Q: What is the target, and where does the nanobody sit on it?

Target sequence: MMIEFENIRSVKFQDLICDVMEFGRKKLFPRHKHVYINIIAMRNKGVYGDCMYEDDRDFTIRFDTTLSQKEIVTTLLHELVHVKQYLYKEEMDYDLPYEKRPHEIEALVKEKQLTEAYYGQT

Starting nanobody: DVQLQESGGGLVQAGGSLRLSCAASGSIDRLFTIGWWRQAPGKEREFVARIVGQTIIVLADSVKGRFTISIDSAENTLALQMNRLKPEDTAVYYCFASTSGDYWGQGTQVTVSS

In silico complex, binder last:
Amino acid sequence: MMIEFENIRSVKFQDLICDVMEFGRKKLFPRHKHVYINIIAMRNKGVYGDCMYEDDRDFTIRFDTTLSQKEIVTTLLHELVHVKQYLYKEEMDYDLPYEKRPHEIEALVKEKQLTEAYYGQT
Amino acid sequence: DVQLQESGGGLVQAGGSLRLSCAASGSIDRLFTIGWWRQAPGKEREFVARIVGQTIIVLADSVKGRFTISIDSAENTLALQMNRLKPEDTAVYYCFASTSGDYWGQGTQVTVSS
């Protein structure tokens, strides 16, 4: 996995994010090692984060700069579920309200499981 | 403590290639972060490339698509393959490792002539 950072200057914080991202990759898509992710810290508009498919195996993940570190970890793991869904070409139904979308329901469930697992390994 | 020794620096024409190596005194597989930083004359030391957790590659924008970073576990070395070199890549290149502390090599000079 290759990661680029925008608006994140702390190398120690970048390396924490890398650790979280590799943990999530191993759990969600262990066979996909050649994935490019641009991670952007930015002020938000009422969402914790999002995931955008750019092209091929390239993704952009954004998170709100006002989040706590734990909230950032959970958000990154949530958005990695969407990366997995794109890599496996899973159908996404955007016609439903957000809380009823099957892929978003999966992401919320797995986010909780992965966050608990990440903090429990220490 | 980790001791780091760089090699492979030198003089090359623009558009050329160089391969840097960094030998570590302990097993590289036990390091959390290992990578390359560089310092040009009159400038601050800047990030080039690193590997985090043995698997995550982070590259500076200025070297993306031109530089490749890898670990040779058999030789216990970090490598930086530098392609399509530019005069702006002229610097002292430092091997860097982080685990319980931060460790730096002595540096190797890379000079790219136009």

A: The target is a SprT-like domain-containing protein from Bacteroidota. Its site combines a strand, Met1 to Phe5, with a helix face from Val11 to Glu22. The nanobody's CDR2 pairs with the strand and leans against the helix, which CDR1 also touches. Numbering is sequential along each chain, not by an antibody scheme. All structures and outcomes here are computed, not measured.

Q: How does the first step, I56L, affect recognition of the target?

A: Predicted recognition suffers badly. Binder Ile56, in CDR2, sits between strand and helix, against target Met1, Ile3, Cys18 and Glu22. With leucine, the nanobody cannot be placed reliably. The two side chains are equal in size, so the site probably objects to leucine's branching farther from the backbone.

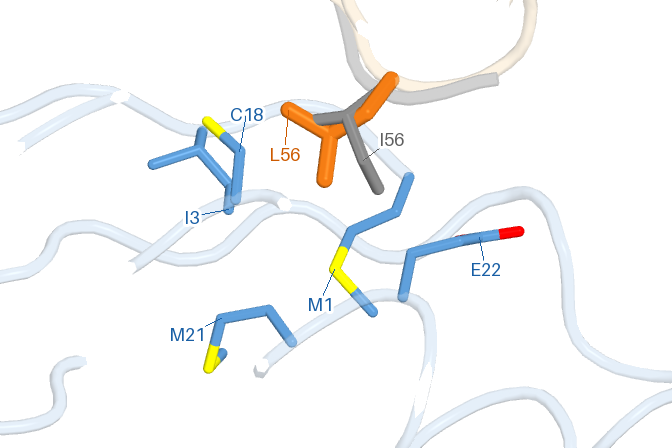
I56L beside target Met1, Ile3, Cys18, Met21 and Glu22, with the old side chain gray, the new one orange and target residues blue. In every panel, a dashed line is a polar contact in that particular model; the text goes by what most predictions agree on, which may be fewer bonds.

Q: Does F32I/T33D/I57R damage binding?

A: It does; modelled binding falls sharply. In the parent, meaning the best design so far, Phe32 rests against target Asp15 and Asp19, Thr33 hydrogen-bonds to Asp15, and Ile57 pairs with the target strand. The variant has no dependable structure. An aspartate near Asp15 may be repelled, but no single swap can be blamed.

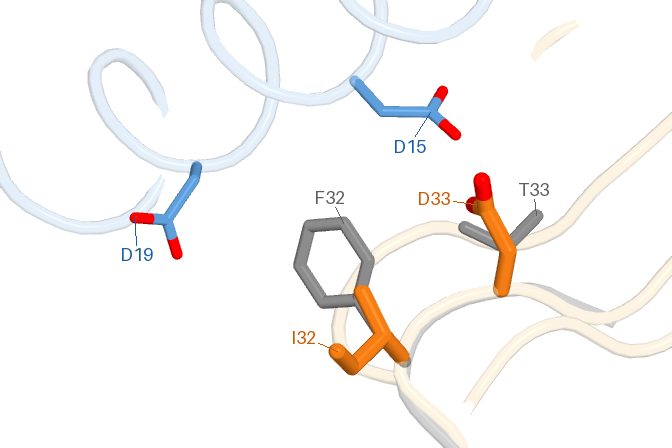
F32I/T33D laid onto the parent's pose, with target Asp15 and Asp19.

Q: What is the expected affinity change for R50T?

A: A large predicted decrease. Binder Arg50, in CDR2, forms a hydrogen bond with target Gln14 and a salt bridge with Asp15. Threonine has neither the reach nor the charge, which may be why no convincing complex emerges.

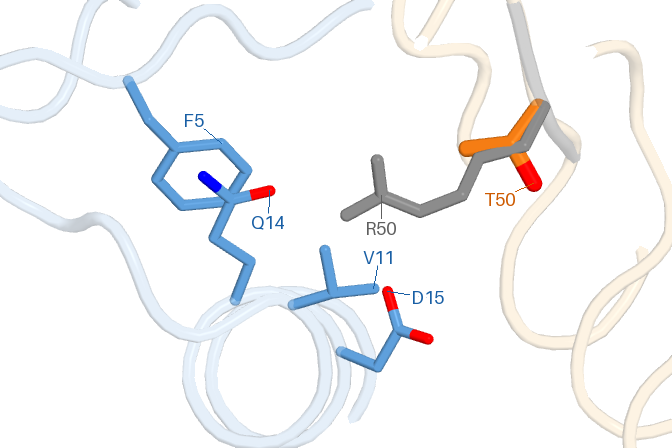
R50T laid onto the parent's pose, with target Phe5, Val11, Gln14 and Asp15.

Q: What happens to binding with T33S?

A: It is predicted to stay put, and the parent is kept. Serine only grazes target Asp15, where binder Thr33 makes a hydrogen bond. Among other shifts, binder Lys64 loses its salt bridge to target Glu4, while binder Leu59 gains a backbone hydrogen bond to target Ile3. The gains and losses may cancel.

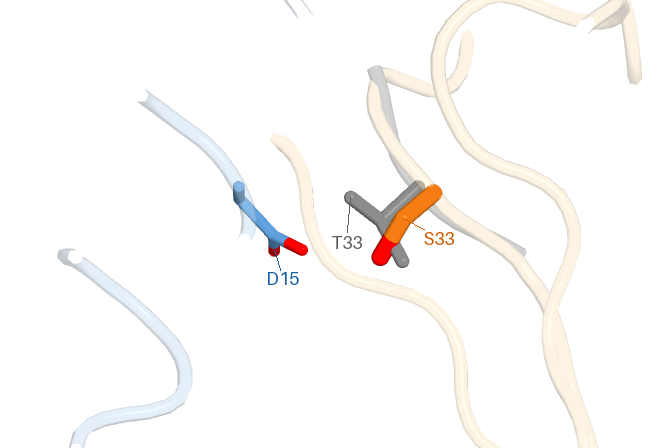
T33S with target Asp15.

Q: What is the effect of R50G on recognition?

A: Computed recognition drops steeply. Glycine removes the entire side chain that reaches target Gln14 and Asp15, and the nanobody's placement becomes uncertain. Together with R50T, this suggests that the acidic helix face needs a long, positive partner here.

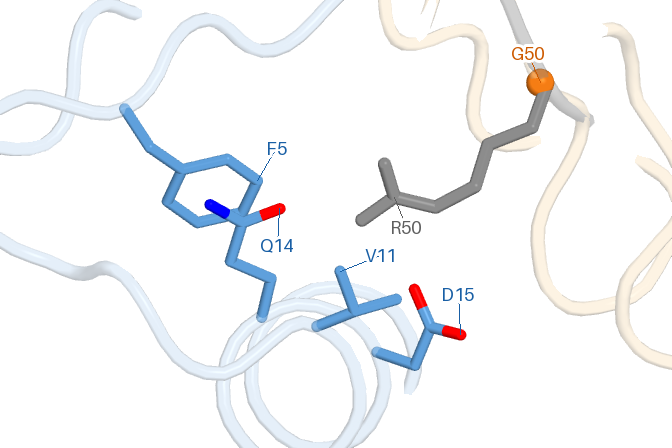
R50G laid onto the parent's pose, with target Phe5, Val11, Gln14 and Asp15.

Q: Assess whether F32L/R50L/I56Y damages binding.

A: It does; predicted binding suffers heavily, leaving no trustworthy contacts to read. The binder loses its ring beside target Asp15 and Asp19 and its salt bridge to Asp15, while adding bulk near target Ile3 and Cys18. Losing the arginine might suffice, but the effects are not separated.

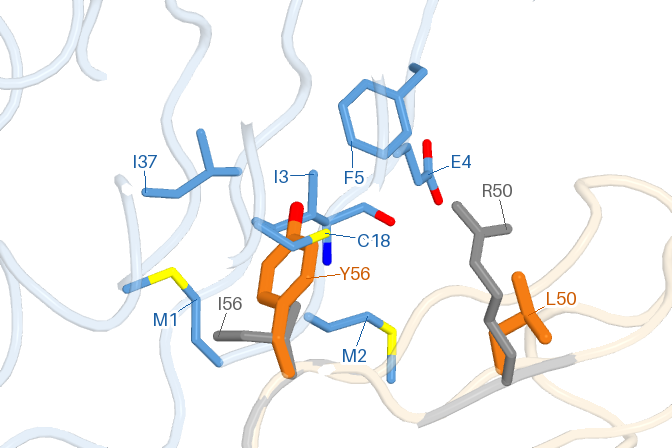
R50L/I56Y laid onto the parent's pose, with target Met1 to Phe5, Cys18 and Ile37.

Q: How is affinity expected to change with T33M?

A: It decreases in the prediction. Methionine gives up the hydrogen bond to target Asp15 and hardly meets that residue, while the binder's framework Trp37 loses contact with target Val11. Serine loses the same bond without penalty, so methionine's bulk is the likelier cause.

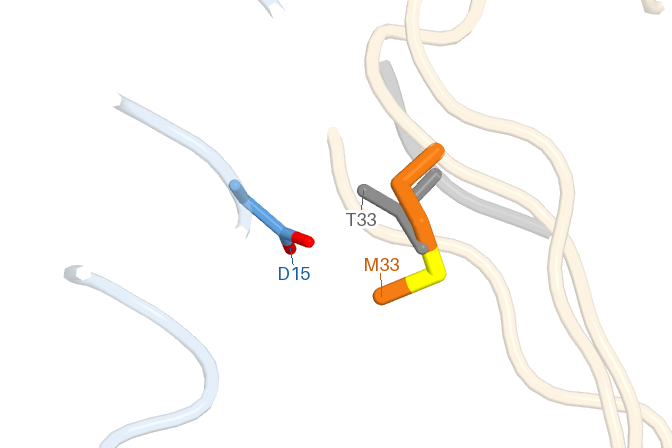
T33M with target Asp15.

Q: What happens to binding in the I56V variant?

A: It is predicted to go up, and this becomes the parent. Binder Val56 lets go of target Met1 but keeps Ile3, Cys18 and Glu22, and binder Lys64 now touches and hydrogen-bonds to target Tyr36. Valine retains isoleucine's branch next to the backbone with one carbon fewer, which may fit better between strand and helix.

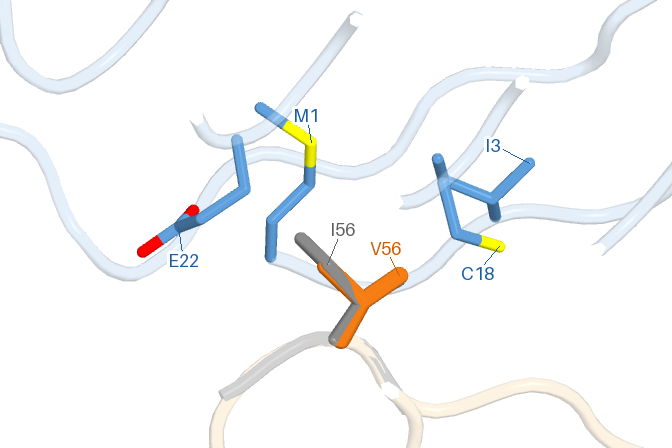
I56V with target Met1, Ile3, Cys18 and Glu22.

Q: Could you explain what T55I does to recognition?

A: Modelled recognition suffers. Binder Thr55, in CDR2, hydrogen-bonds to target Glu22, whereas isoleucine merely lies against it. Binder Lys64 also loses its packing against target Tyr36. A bulky nonpolar group is probably a poor neighbour for the glutamate.

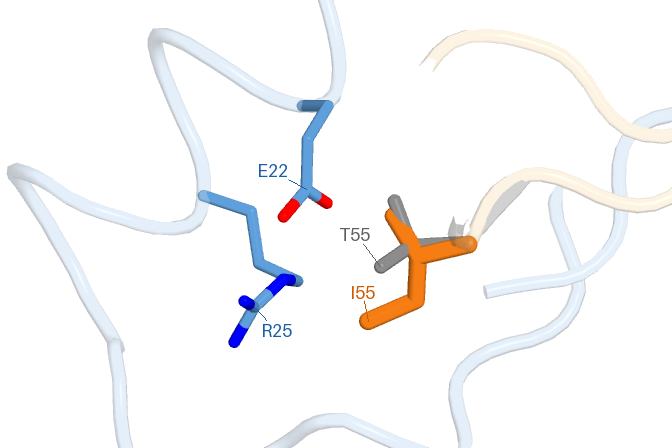
T55I with target Glu22 and Arg25.

Q: Does F32D/T55V/L59D harm binding?

A: It does; computed binding is far weaker, with no reliable arrangement. One aspartate replaces the ring beside target Asp15 and Asp19, another replaces the leucine against target Met2, and valine removes the hydroxyl facing Glu22. Charge repulsion and lost hydrophobic contact are both plausible.

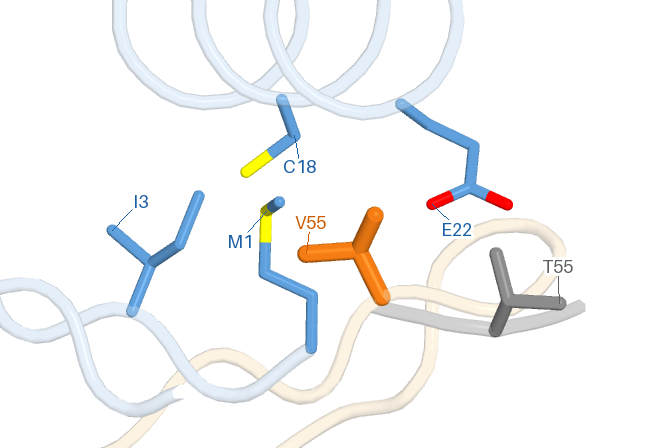
T55V with target Met1, Ile3, Cys18 and Glu22.

Q: What affinity change is expected for V58M?

A: A large computed decrease. Binder Val58, in CDR2, nestles against target Phe5, and with methionine the complex is no longer well defined. A longer side chain may not fit there, and methionine also favours strand geometry less than valine does.

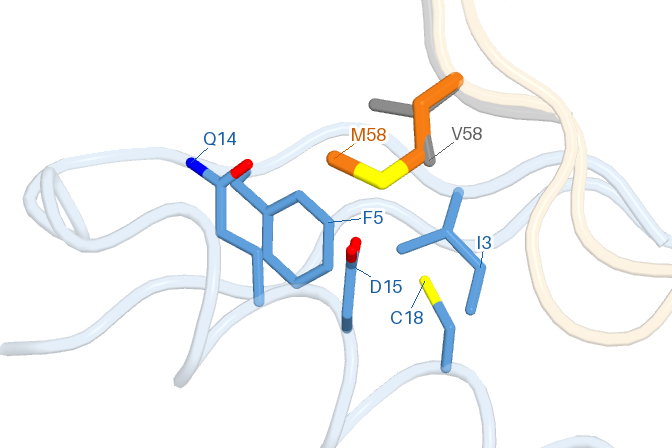
V58M laid onto the parent's pose, with target Ile3, Phe5, Gln14, Asp15 and Cys18.

Q: What becomes of binding with V52S?

A: It is predicted to go down. Binder Val52, in CDR2, lies against target Asp15 and Cys18; serine keeps Cys18 and hydrogen-bonds to Asp15. New contacts appear at binder Leu59, Asp61 and Lys64, but binder Thr33 and Thr55 lose their hydrogen bonds and Phe32 leaves target Asp19. Valine's packing may be what seats the binder on the helix.

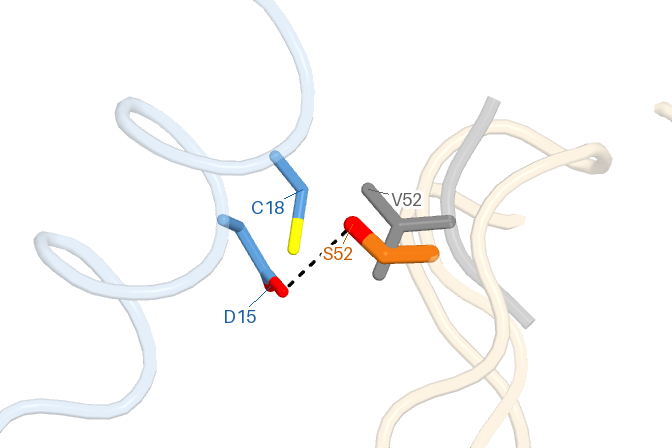
V52S with target Asp15 and Cys18.

Q: How well does the binder recognise the target after V56Y?

A: Predicted recognition is far poorer. Binder Val56 fits among target Ile3, Cys18 and Glu22, while tyrosine yields no credible placement. Its ring is probably too large for a space that even leucine suits poorly.

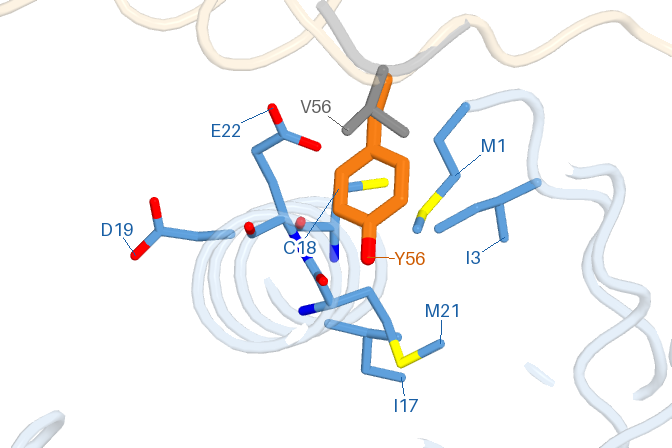
V56Y laid onto the parent's pose, with target residues including Met1, Ile3, Cys18 and Glu22.

Q: Assess whether T55A damages binding.

A: It doesn't; predicted binding improves, and the swap joins I56V in the parent. Binder Ala55 touches target Glu22 without threonine's hydrogen bond, and no new contact explains the gain. Since isoleucine also loses that bond and fares worse, small size may matter more than the hydroxyl.

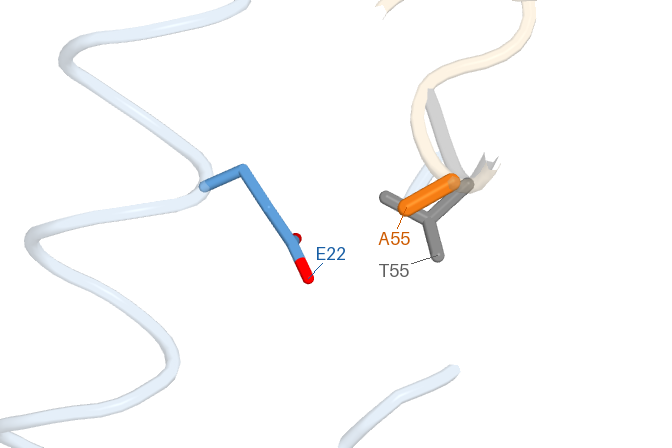
T55A with target Glu22.

Q: What is the expected affinity change for A55L/V56I/V58A?

A: A steep predicted decrease, with the binding geometry unresolved. The swaps add bulk beside target Glu22, restore the less favoured isoleucine near target Ile3 and Cys18, and trim the side chain that meets target Phe5. Each could contribute.

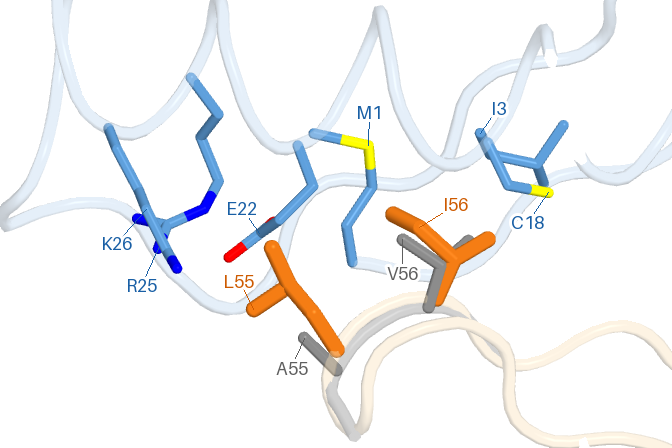
A55L/V56I laid onto the parent's pose, with target Met1, Ile3, Cys18, Glu22, Arg25 and Lys26.

Q: What happens to binding with G53S/I57T/S98R?

A: It is predicted to go up, and all three swaps enter the parent. Binder Gly53 and Ser98 have no consistent contact with the target. Now Ser53, in CDR2, hydrogen-bonds to target Asp19, and Arg98, in CDR3, lies along target Lys12 and forms a salt bridge with Asp15. Binder Thr57 keeps isoleucine's backbone bonds to target Met1 and Ile3 and its contact with Met2. New partners for the helix's acids may explain the gain, though no swap is tested alone.

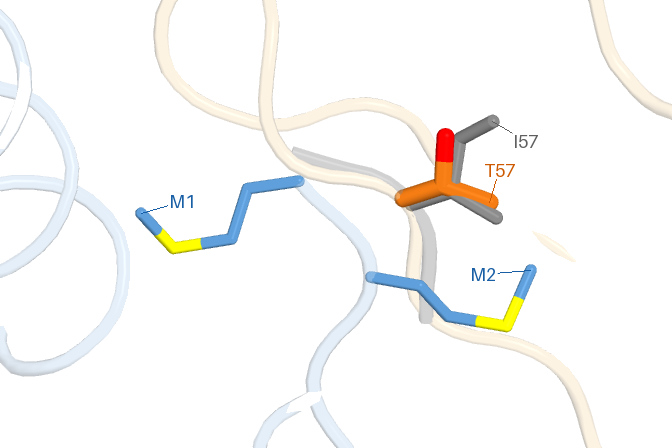
I57T with target Met1 and Met2.

Q: How does T33V/A55S/S100N affect recognition?

A: Modelled recognition looks essentially the same, so the parent stays. Binder Val33 loses the hydrogen bond to target Asp15, Ser55 gains one to target Glu22, and binder position 100 still has no lasting contact. Binder Thr57 also slips off target Met2. These small changes may offset one another.

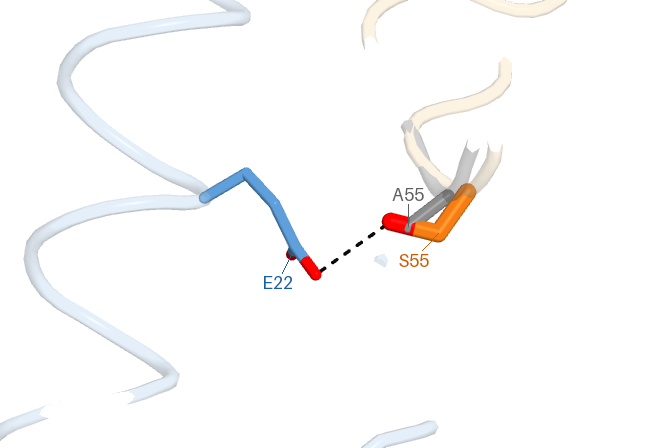
A55S with target Glu22.

Q: Does V58Y damage binding?

A: It does; predicted binding suffers greatly. Tyrosine replaces the compact valine against target Phe5, and the nanobody finds no dependable position. As with methionine, crowding is the likely reason.

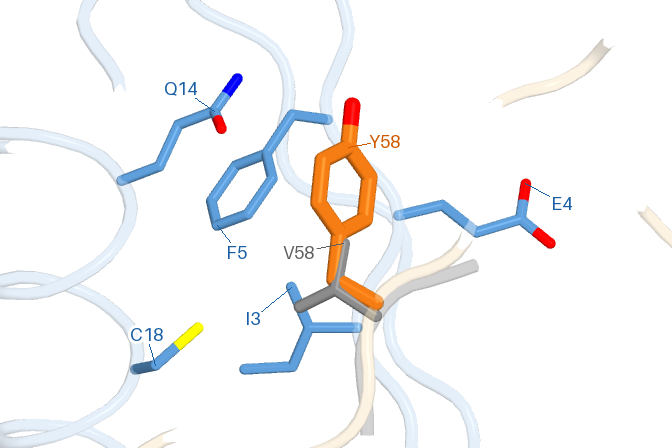
V58Y with target Ile3, Glu4, Phe5, Gln14 and Cys18.

Q: What affinity change is expected for S100N alone?

A: None to speak of in the prediction, and the swap is not kept. Neither serine nor asparagine at this CDR3 position engages the target consistently. Binder Ala55 gains a backbone hydrogen bond to target Met1, without evident benefit.

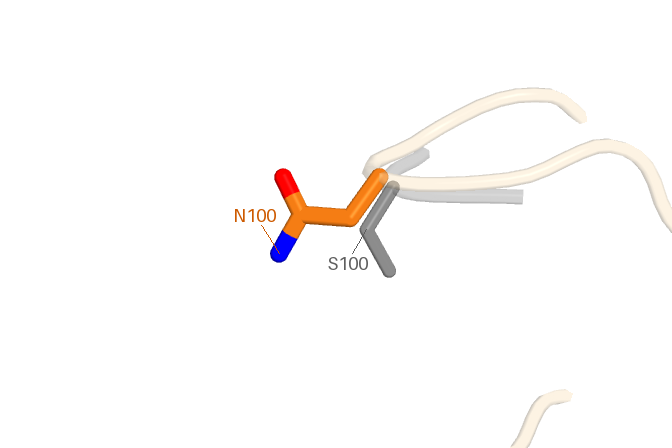
S100N, with no target residue close enough to be drawn.

Q: Which design is best overall?

A: The one carrying G53S/T55A/I56V/I57T/S98R. It is predicted to bind far better than the start, and its interface is modelled with confidence.

Its sequence: DVQLQESGGGLVQAGGSLRLSCAASGSIDRLFTIGWWRQAPGKEREFVARIVSQAVTVLADSVKGRFTISIDSAENTLALQMNRLKPEDTAVYYCFARTSGDYWGQGTQVTVSS

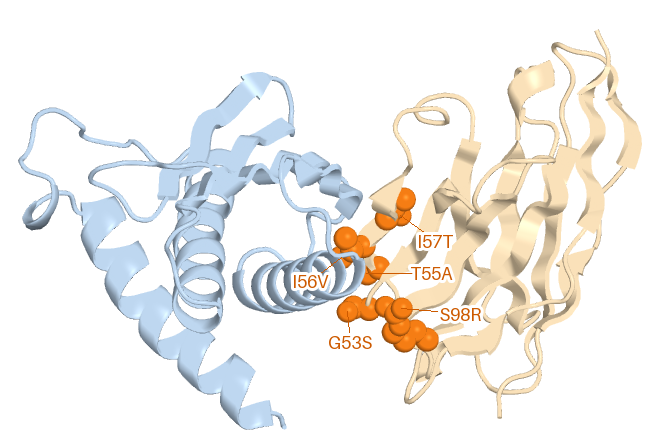
The whole final complex, target pale blue and binder pale orange, with the side chains that differ from the start as orange spheres.

Q: So what does this target want from a binder?

A: The predictions favour a CDR2 that pairs with the target strand through the backbone of residue 57, where isoleucine or threonine serves. On either side they favour compact, branched side chains: Val56 against target Ile3, Cys18 and Glu22, and Val58 against target Phe5. Binder position 52 does better with valine than serine, and position 55 does best small, as alanine.

The acidic helix face appears to want positive charge and hydrogen-bond donors, above all binder Arg50 for target Gln14 and Asp15. Binder Ser53 and Arg98 fit that pattern, though their support comes from a combined step. Binder Phe32 and Leu59 supply packing but are never changed alone, while position 33 tolerates serine and position 100 asparagine.

The predictions argue against removing binder Arg50, putting leucine or tyrosine at 56, or adding bulk at 33, 55 or 58. Less certainly, they also disfavour acidic side chains facing target Asp15 and Asp19.